Side-chain preferences of a nanobody against a RelE/ParE family toxin

The target is a type II toxin-antitoxin system RelE/ParE family toxin from Gemmataceae, or possibly one domain of it: MAPERTIHKSEVATADLTELADHFLERAGPAVALRFLDAAEHAFEQLVAMPRIGAVLGLDELPYEDIRRWQIDGFGRLMILYREVADGVEVIRVLHAARDIPAVLRTVPA

The starting binder is a nanobody (VHH): QVQLVESGGGLVQAGGSLRLSCAASGSISSYRTMGWYRQAPGKQRELVAAIARLGIILYADSVKGRFTLSRDNAKNTVYLQMNSLKPEDTAVYYCNVVDGGDYWGQGTQVTVSS

Folding the sequences together gives this model.
């Protein structure tokens, strides 16, 4: 039996999640904010269980060839940028799909 | 069946602190979100703070910077540290667990005197 896989969230990804949850609380109330948190946790469980489930992002310009994307169920405009690591997955960002992905990734430490 | 045991409420002077605890028992290893709501007389129940299983925390604006939510996953227990309490924080505080449905505690009274 393999060791338990771990989800690692960068400080930036944790800030992304907090900002999104706060936004939903302010704009749509606690029911939507809590539903977002539940959906995000479900998505992270999917990634830990199946680290290669997300599509490879496919950027040409970066050492980010192994970065994948996964959408949050019920919040299809939001996506998780992540990579597979030795003991699970590393969540890099959680952001709106309309964002400039290359620009966003240049703020993530190598 | 999930049971919620709340503790830590009481009477405190403004500016003081209290720490609430909520322990969940039953088939509890799959809890997804735990947190606290509060209800003052004549007002609607409102969210205070919630913590996801993976450690993501949501706070109501009225308590940010004063309240801190934490969780002990091994005990399925959440703690609400309430600092710099104000009379406006006076309410019944309810523990909540979301796991396929909502589970609620019986509530604990917090009273902040001026």
């Amino acid at each position: 039996m393999a060791p338990e896989r771990t989800i690692h969230k960068s400080e930036v990804a944790t800030a992304d999640l907090t900002e999104l949850a706060d936004h939903f609380l302010e704009r749509a109330g606690p029911a939507v904010a809590l539903r977002f948190l539940d959906a995000a946790e479900h998505a992270f469980e999917q990634l830990v269980a199946m680290p290669r489930i997300g599509a490879v992002l496919g950027l040409d310009e970066l050492p980010y060839e192994d970065i994948r994307r996964w959408q949050i169920d019920g919040f299809g405009r939001l996506m998780i940028l992540y990579r597979e690591v030795a003991d699970g997955v590393e969540v890099i960002r959680v952001l709106h799909a309309a964002r400039d992905i290359p620009a966003v990734l240049r703020t993530v430490p190598a | 069946q999930v049971q919620l045991v709340e503790s830590g409420g009481g009477l405190v002077q403004a500016g003081g602190s209290l720490r609430l605890s909520c322990a969940a028992s039953g088939s509890i290893s799959s809890y997804r979100t735990m947190g606290w709501y509060r209800q003052a007389p004549g007002k609607q129940r409102e969210l205070v703070a919630a913590i996801a299983r993976l450690g993501i925390i949501l706070y109501a604006d009225s308590v940010k910077g004063r309240f801190t939510l934490s969780r002990d996953n091994a005990k399925n227990t959440v703690y609400l540290q309430m600092n710099s309490l104000k009379p406006e924080d006076t309410a019944v505080y309810y523990c909540n667990v979301v796991d396929g449905g909502d589970y609620w505690g019986q509530g604990t009274q917090v009273t902040v005197s001026s």

The site is largely helical, with the target's hydrophobic L17, A21, L25, L34, L37 and F44 lying among its acidic D22, D38, E41 and E45. The starting nanobody approaches mainly through CDR2, setting I56 and L58 against target leucines and R53 and L54 against target E41. Numbering runs sequentially along each chain rather than by an antibody scheme, and residues belong to the binder unless assigned to the target. All structures and binding changes here are computer predictions, not measurements.

The first variant combines A52M and I57V in CDR2, and predicted binding is improved. A52 only grazes target E41, whereas the longer methionine reaches target L37 and D38. Position 57 goes from a faint touch on target T18 to no stable contact. The added packing at 52 is the likelier explanation, although the mutations are not tested apart. Both enter the working design.

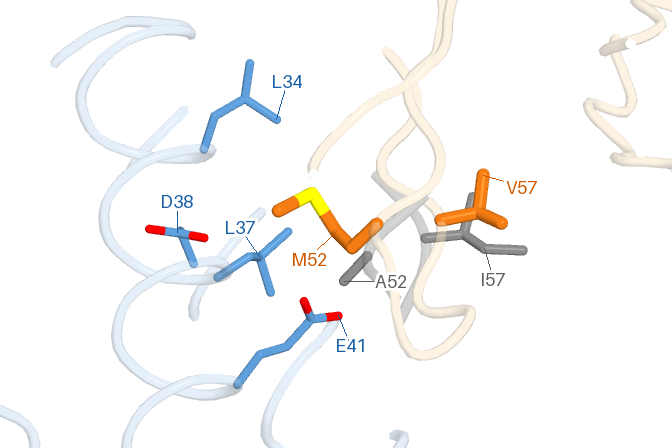
A52M and I57V near target L34, L37, D38 and E41, with old side chains in gray, new ones in orange and target residues in blue. In every panel, a dashed line is a polar contact in that particular model; some don't hold up in repeat predictions, and the text doesn't count them.

With R53S and L54S, also in CDR2, the modelled interface deteriorates. R53 forms salt bridges with target E41 and E45, and L54 rests against target E41 and F44. S53 still hydrogen-bonds to target E41 but has no charge to pair with it, while S54 hardly reaches the surface. Short polar side chains seem a poor exchange for charge and packing, and the working design is retained.

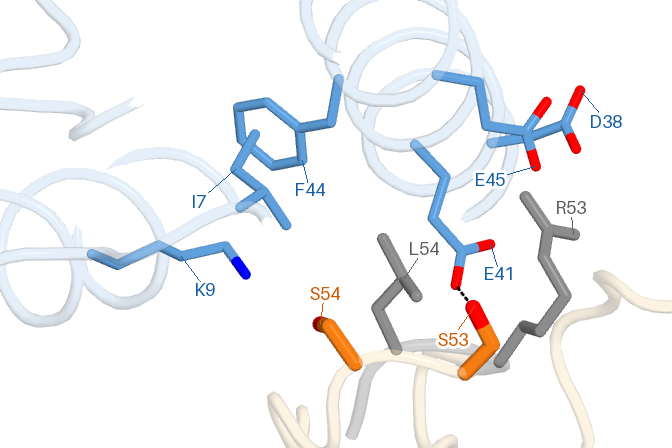
R53S and L54S beside target K9, E41, F44 and E45.

T33A in CDR1 together with I56L in CDR2 is predicted to be advantageous. Position 33 gives up only a marginal contact with target L34. L56 keeps the isoleucine's contacts with target L17 and L37, and adds packing and a backbone hydrogen bond to target E41. Leucine branches farther from the main chain, which may let the loop settle more closely, and M52 now also meets target L34 and E41. The pair is carried forward.

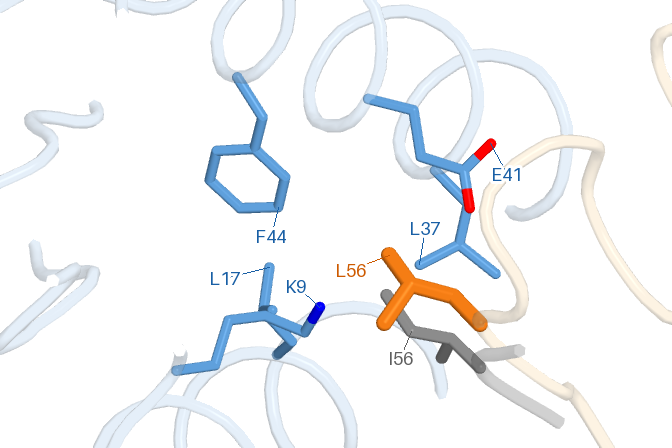
I56L among target L17, L37, E41 and F44.

M52N with L54H sharply reduces predicted binding. Methionine spans target L34, L37, D38 and E41, whereas asparagine touches target E41 and hydrogen-bonds to the backbone of target L37. H54 finds target I7, K9 and F44, but G55 and L56 lose their backbone bonds to target E41. The new polar contacts apparently cannot make up for these losses, and neither mutation is kept.

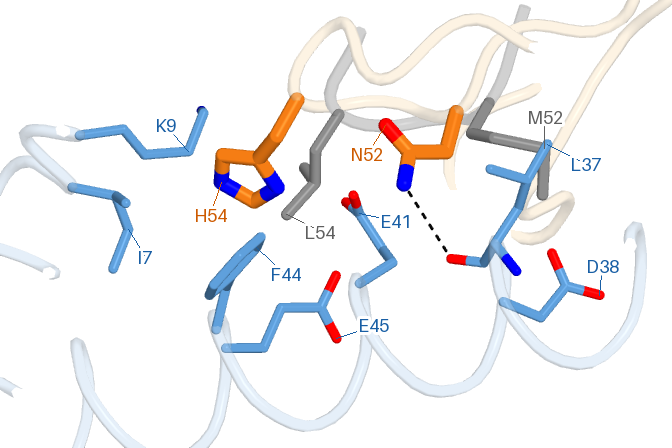
M52N and L54H near target I7, K9, L37, E41 and F44.

The combination of M52F, R53I and L58Y is predicted to be severely damaging. It yields no reliable placement of the nanobody, so new contacts cannot be read. Isoleucine cannot replace the salt bridge to target E45, and tyrosine may be too bulky where L58 fits against target A21, L25 and L37, but the individual effects remain unresolved.

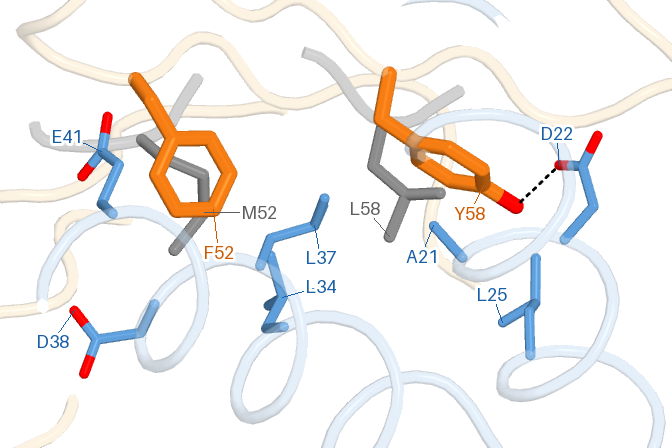
M52F and L58Y beside target A21, L25, L34 and L37.

When M52F accompanies L56I, the modelled interface deteriorates greatly. Phenylalanine reaches the same target residues as methionine. The restored isoleucine still meets target L17 and L37 but lets go of target E41, as does the backbone of G55. This fits a preference for leucine at 56, although the ring at 52 may share the responsibility.

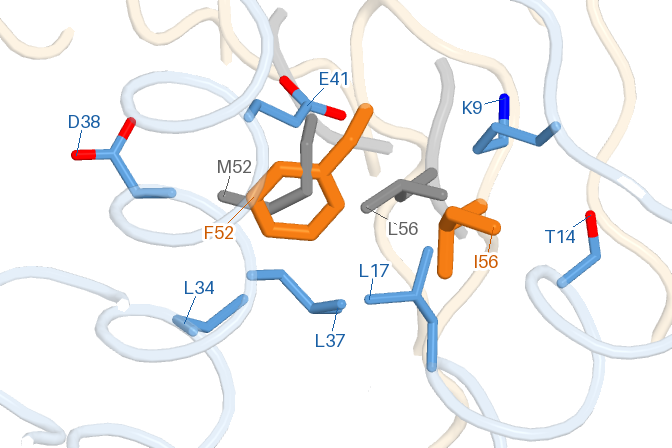
M52F and L56I with target L17, L34, L37 and E41.

Predicted binding falls steeply with L54P and Y59W, and the complex has no dependable arrangement. L54 lies against target E41 and E45 and bonds to the former through its backbone. Proline lacks an amide hydrogen and restricts the main chain, so it could disrupt this turn. Y59 only skims target D22 and L25, and the effect of enlarging it is unknown.

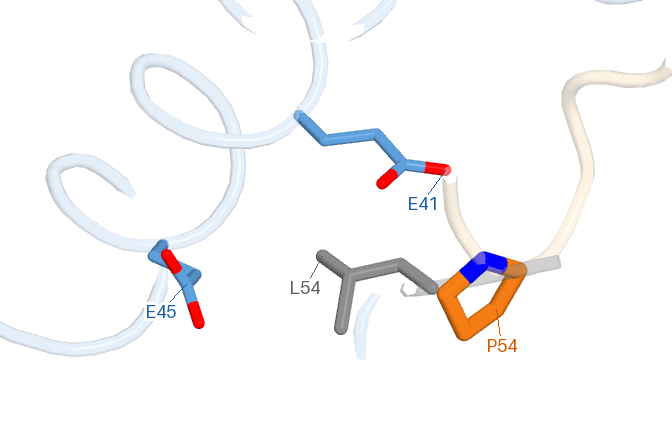
L54P near target E41 and E45, with the variant overlaid on the earlier design's pose.

Pairing L54S with L58I reduces predicted binding. Serine hydrogen-bonds to target E41 but no longer reaches target E45. I58 keeps target L37 and gains target L34, while leaving target A21 and L25. Since isoleucine is as hydrophobic as leucine, this shift suggests that shape matters at 58. R53 and G55 also lose backbone bonds to target E41, and the working design stands.

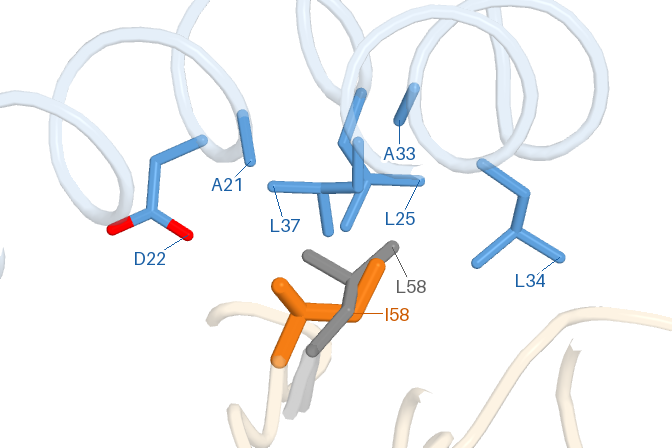
L58I facing target A21, L25, L34 and L37.

R53N, L56G and L58F together cause a large drop in predicted binding and leave the nanobody's position uncertain. Asparagine removes the charge facing target E45, glycine removes the side chain covering target L17 and L37, and phenylalanine puts a rigid ring in place of L58. Any of these could be responsible.

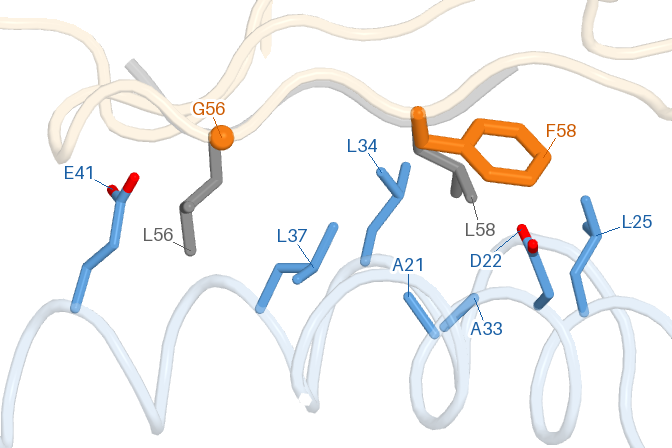
L56G and L58F near target A21, L25, L37 and E41, with the variant superimposed on the earlier design's pose.

For Y31F in CDR1 with M52F, predicted binding is reduced. Neither residue at 31 has a lasting target contact, and F52 again keeps methionine's partners. L54 slips off target E45 while L58 gains target A33, which explains little. The decline is smaller than with M52F and L56I, hinting that the isoleucine carried a cost of its own.

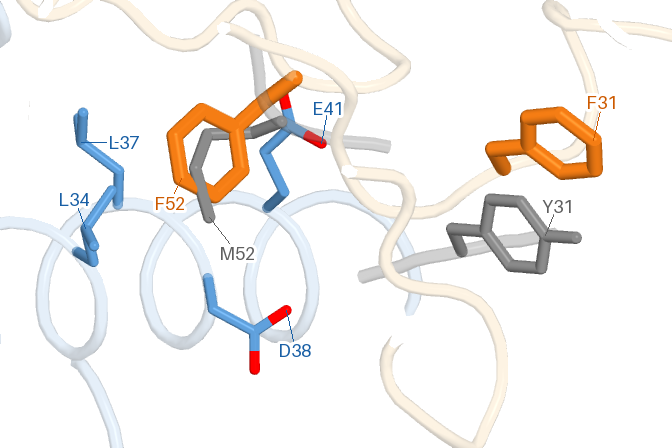
Y31F and M52F, shown with target L34, L37, D38 and E41.

Introducing L54R and G55R is predicted to be highly damaging. Positive charges might seem suited to this acidic patch, yet neither arginine forms a salt bridge. R54 reproduces leucine's contacts with target E41 and E45, while R55 loses glycine's backbone bond to target E41. The turn may need a conformation that glycine adopts more easily than other residues.

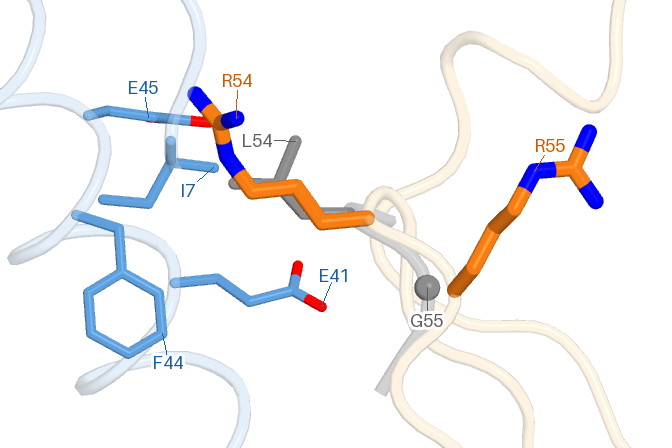
L54R and G55R next to target E41, F44 and E45.

The modelled interface also deteriorates markedly with R53Y and L54E. Tyrosine gives up arginine's salt bridge to target E45 and its backbone bond to target E41. E54 pairs with target K9, and R32 picks up target E45, but G55 and L56 lose their backbone bonds to target E41. Another acid beside the target's glutamates may unsettle the loop despite the new ion pairs.

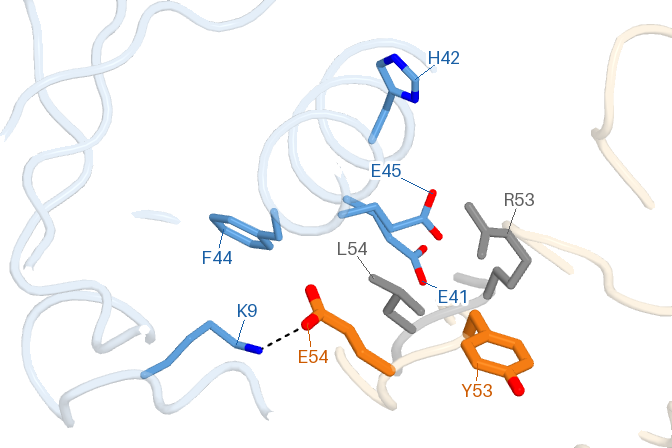
R53Y and L54E among target K9, E41, F44 and E45.

R32M in CDR1 with L58P greatly reduces predicted binding, and no trustworthy complex emerges. Methionine cannot sustain the salt bridge from R32 to target D38. Proline probably falls short of the hydrophobic patch that L58 covers and may distort the strand leaving CDR2.

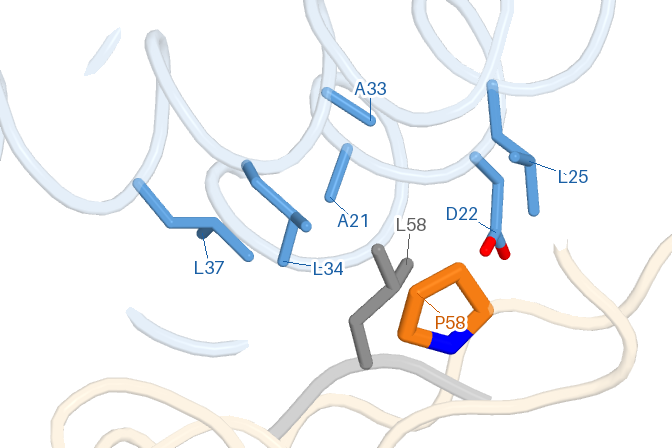
L58P opposite target A21, L25, L34 and L37.

A variant carrying M52F, L56S and V57T shows a large loss of predicted binding. F52 keeps the existing contacts, and T57 merely brushes target L37. S56 hydrogen-bonds to target K9 and E41 but abandons target L17 and L37. Hydrophobic cover therefore appears more valuable here than extra polar bonds, although the serine is not tested alone.

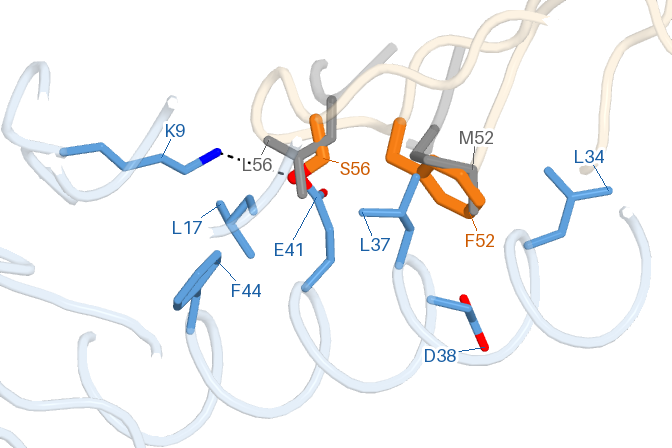
M52F and L56S near target K9, L17, L37 and E41.

With Y31F and M52N, the modelled interface deteriorates. Position 31 stays clear of the target, while N52 bonds to the backbone of target L37 but leaves target L34, D38 and E41. The nanobody shifts, and R53 gains a salt bridge to target E41 as L54 and G55 lose their backbone bonds to it. Methionine's reach may help hold the loop in register.

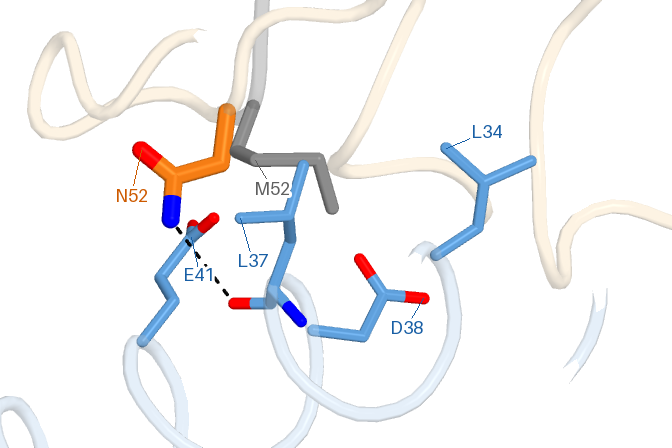
M52N beside target L34, L37, D38 and E41.

L58G combined with Y59H is predicted to be very damaging, with no well-defined binding geometry. Glycine strips away the side chain that covers target A21, L25 and L37. Because Y59 has only glancing contact with target D22 and L25, the missing leucine is the more plausible cause. The working design remains as it was.

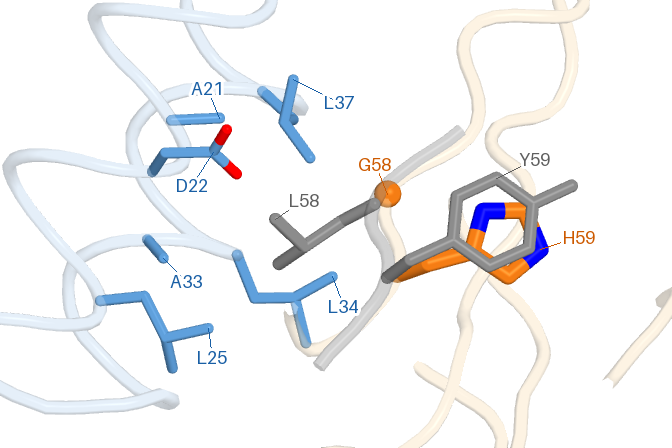
L58G and Y59H with target A21, D22, L25 and L37.

M34I in CDR1, together with V57L and Y59H, improves predicted binding. Position 34 makes no persistent target contact before or after, L57 comes just within reach of target L37, and H59 skims target D22 and L25 as tyrosine does. These contacts do not explain the gain, which may be indirect. Histidine's acceptance here supports L58G as the main problem in the preceding variant. All three mutations are adopted.

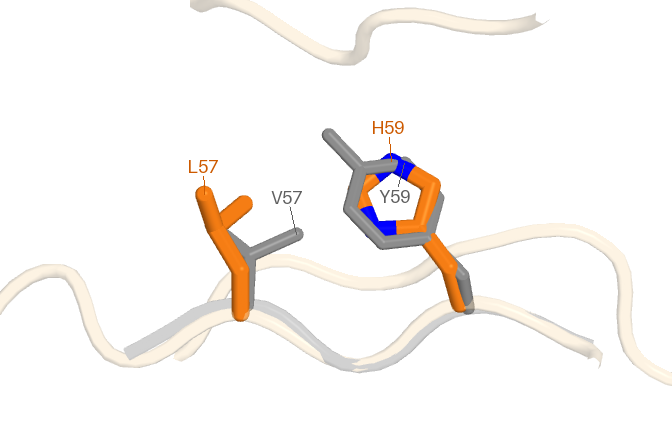
V57L and Y59H, with no target residue close enough to be drawn.

The best design overall thus carries T33A, M34I, A52M, I56L, I57L and Y59H. Its predicted binding is greatly improved over the start, and its interface is modelled with confidence. Its sequence is: QVQLVESGGGLVQAGGSLRLSCAASGSISSYRAIGWYRQAPGKQRELVAAIMRLGLLLHADSVKGRFTLSRDNAKNTVYLQMNSLKPEDTAVYYCNVVDGGDYWGQGTQVTVSS

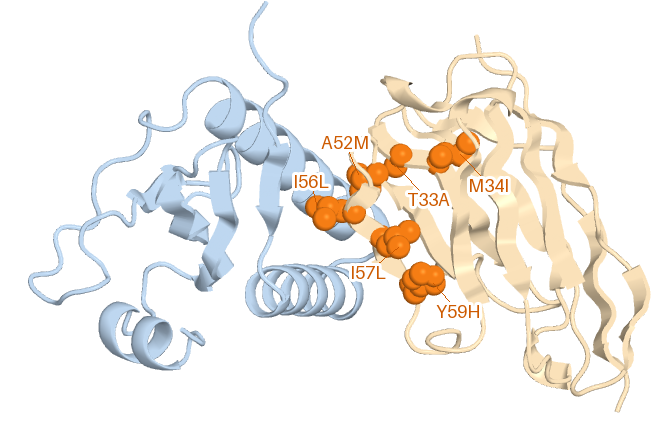
The final complex, with the target in pale blue, the nanobody in pale orange and side chains that differ from the start as orange spheres.

Against this target, the predictions favor a CDR2 that combines aliphatic packing with backbone hydrogen bonds. Position 52 suits a long, flexible methionine across target L34, L37, D38 and E41. Leucine is preferred at 54, against target E41 and E45, at 56, against target L37 and E41, and at 58, against target A21, L25, L34 and L37. The backbone from R53 through L56, including a glycine at 55, holds target E41. Around this core, R32, R53 and K64 pair with target D38, E45 and D22 respectively, while framework Y37 meets target P30 and L47 meets target L25 and P30, although Y37, L47 and K64 are never varied.

The predictions disfavor aromatic or short polar residues at 52, loss of the charge at 53, polar or charged replacements at 54, a large side chain at 55, and proline at 54 or 58. At 56 and 58 they also disfavor small residues and even isoleucine. Since every variant combines mutations, these preferences are inferences. They suggest preserving the hydrophobic core and the backbone hold on target E41, and seeking further gains at less engaged positions such as 33, 34, 57 and 59.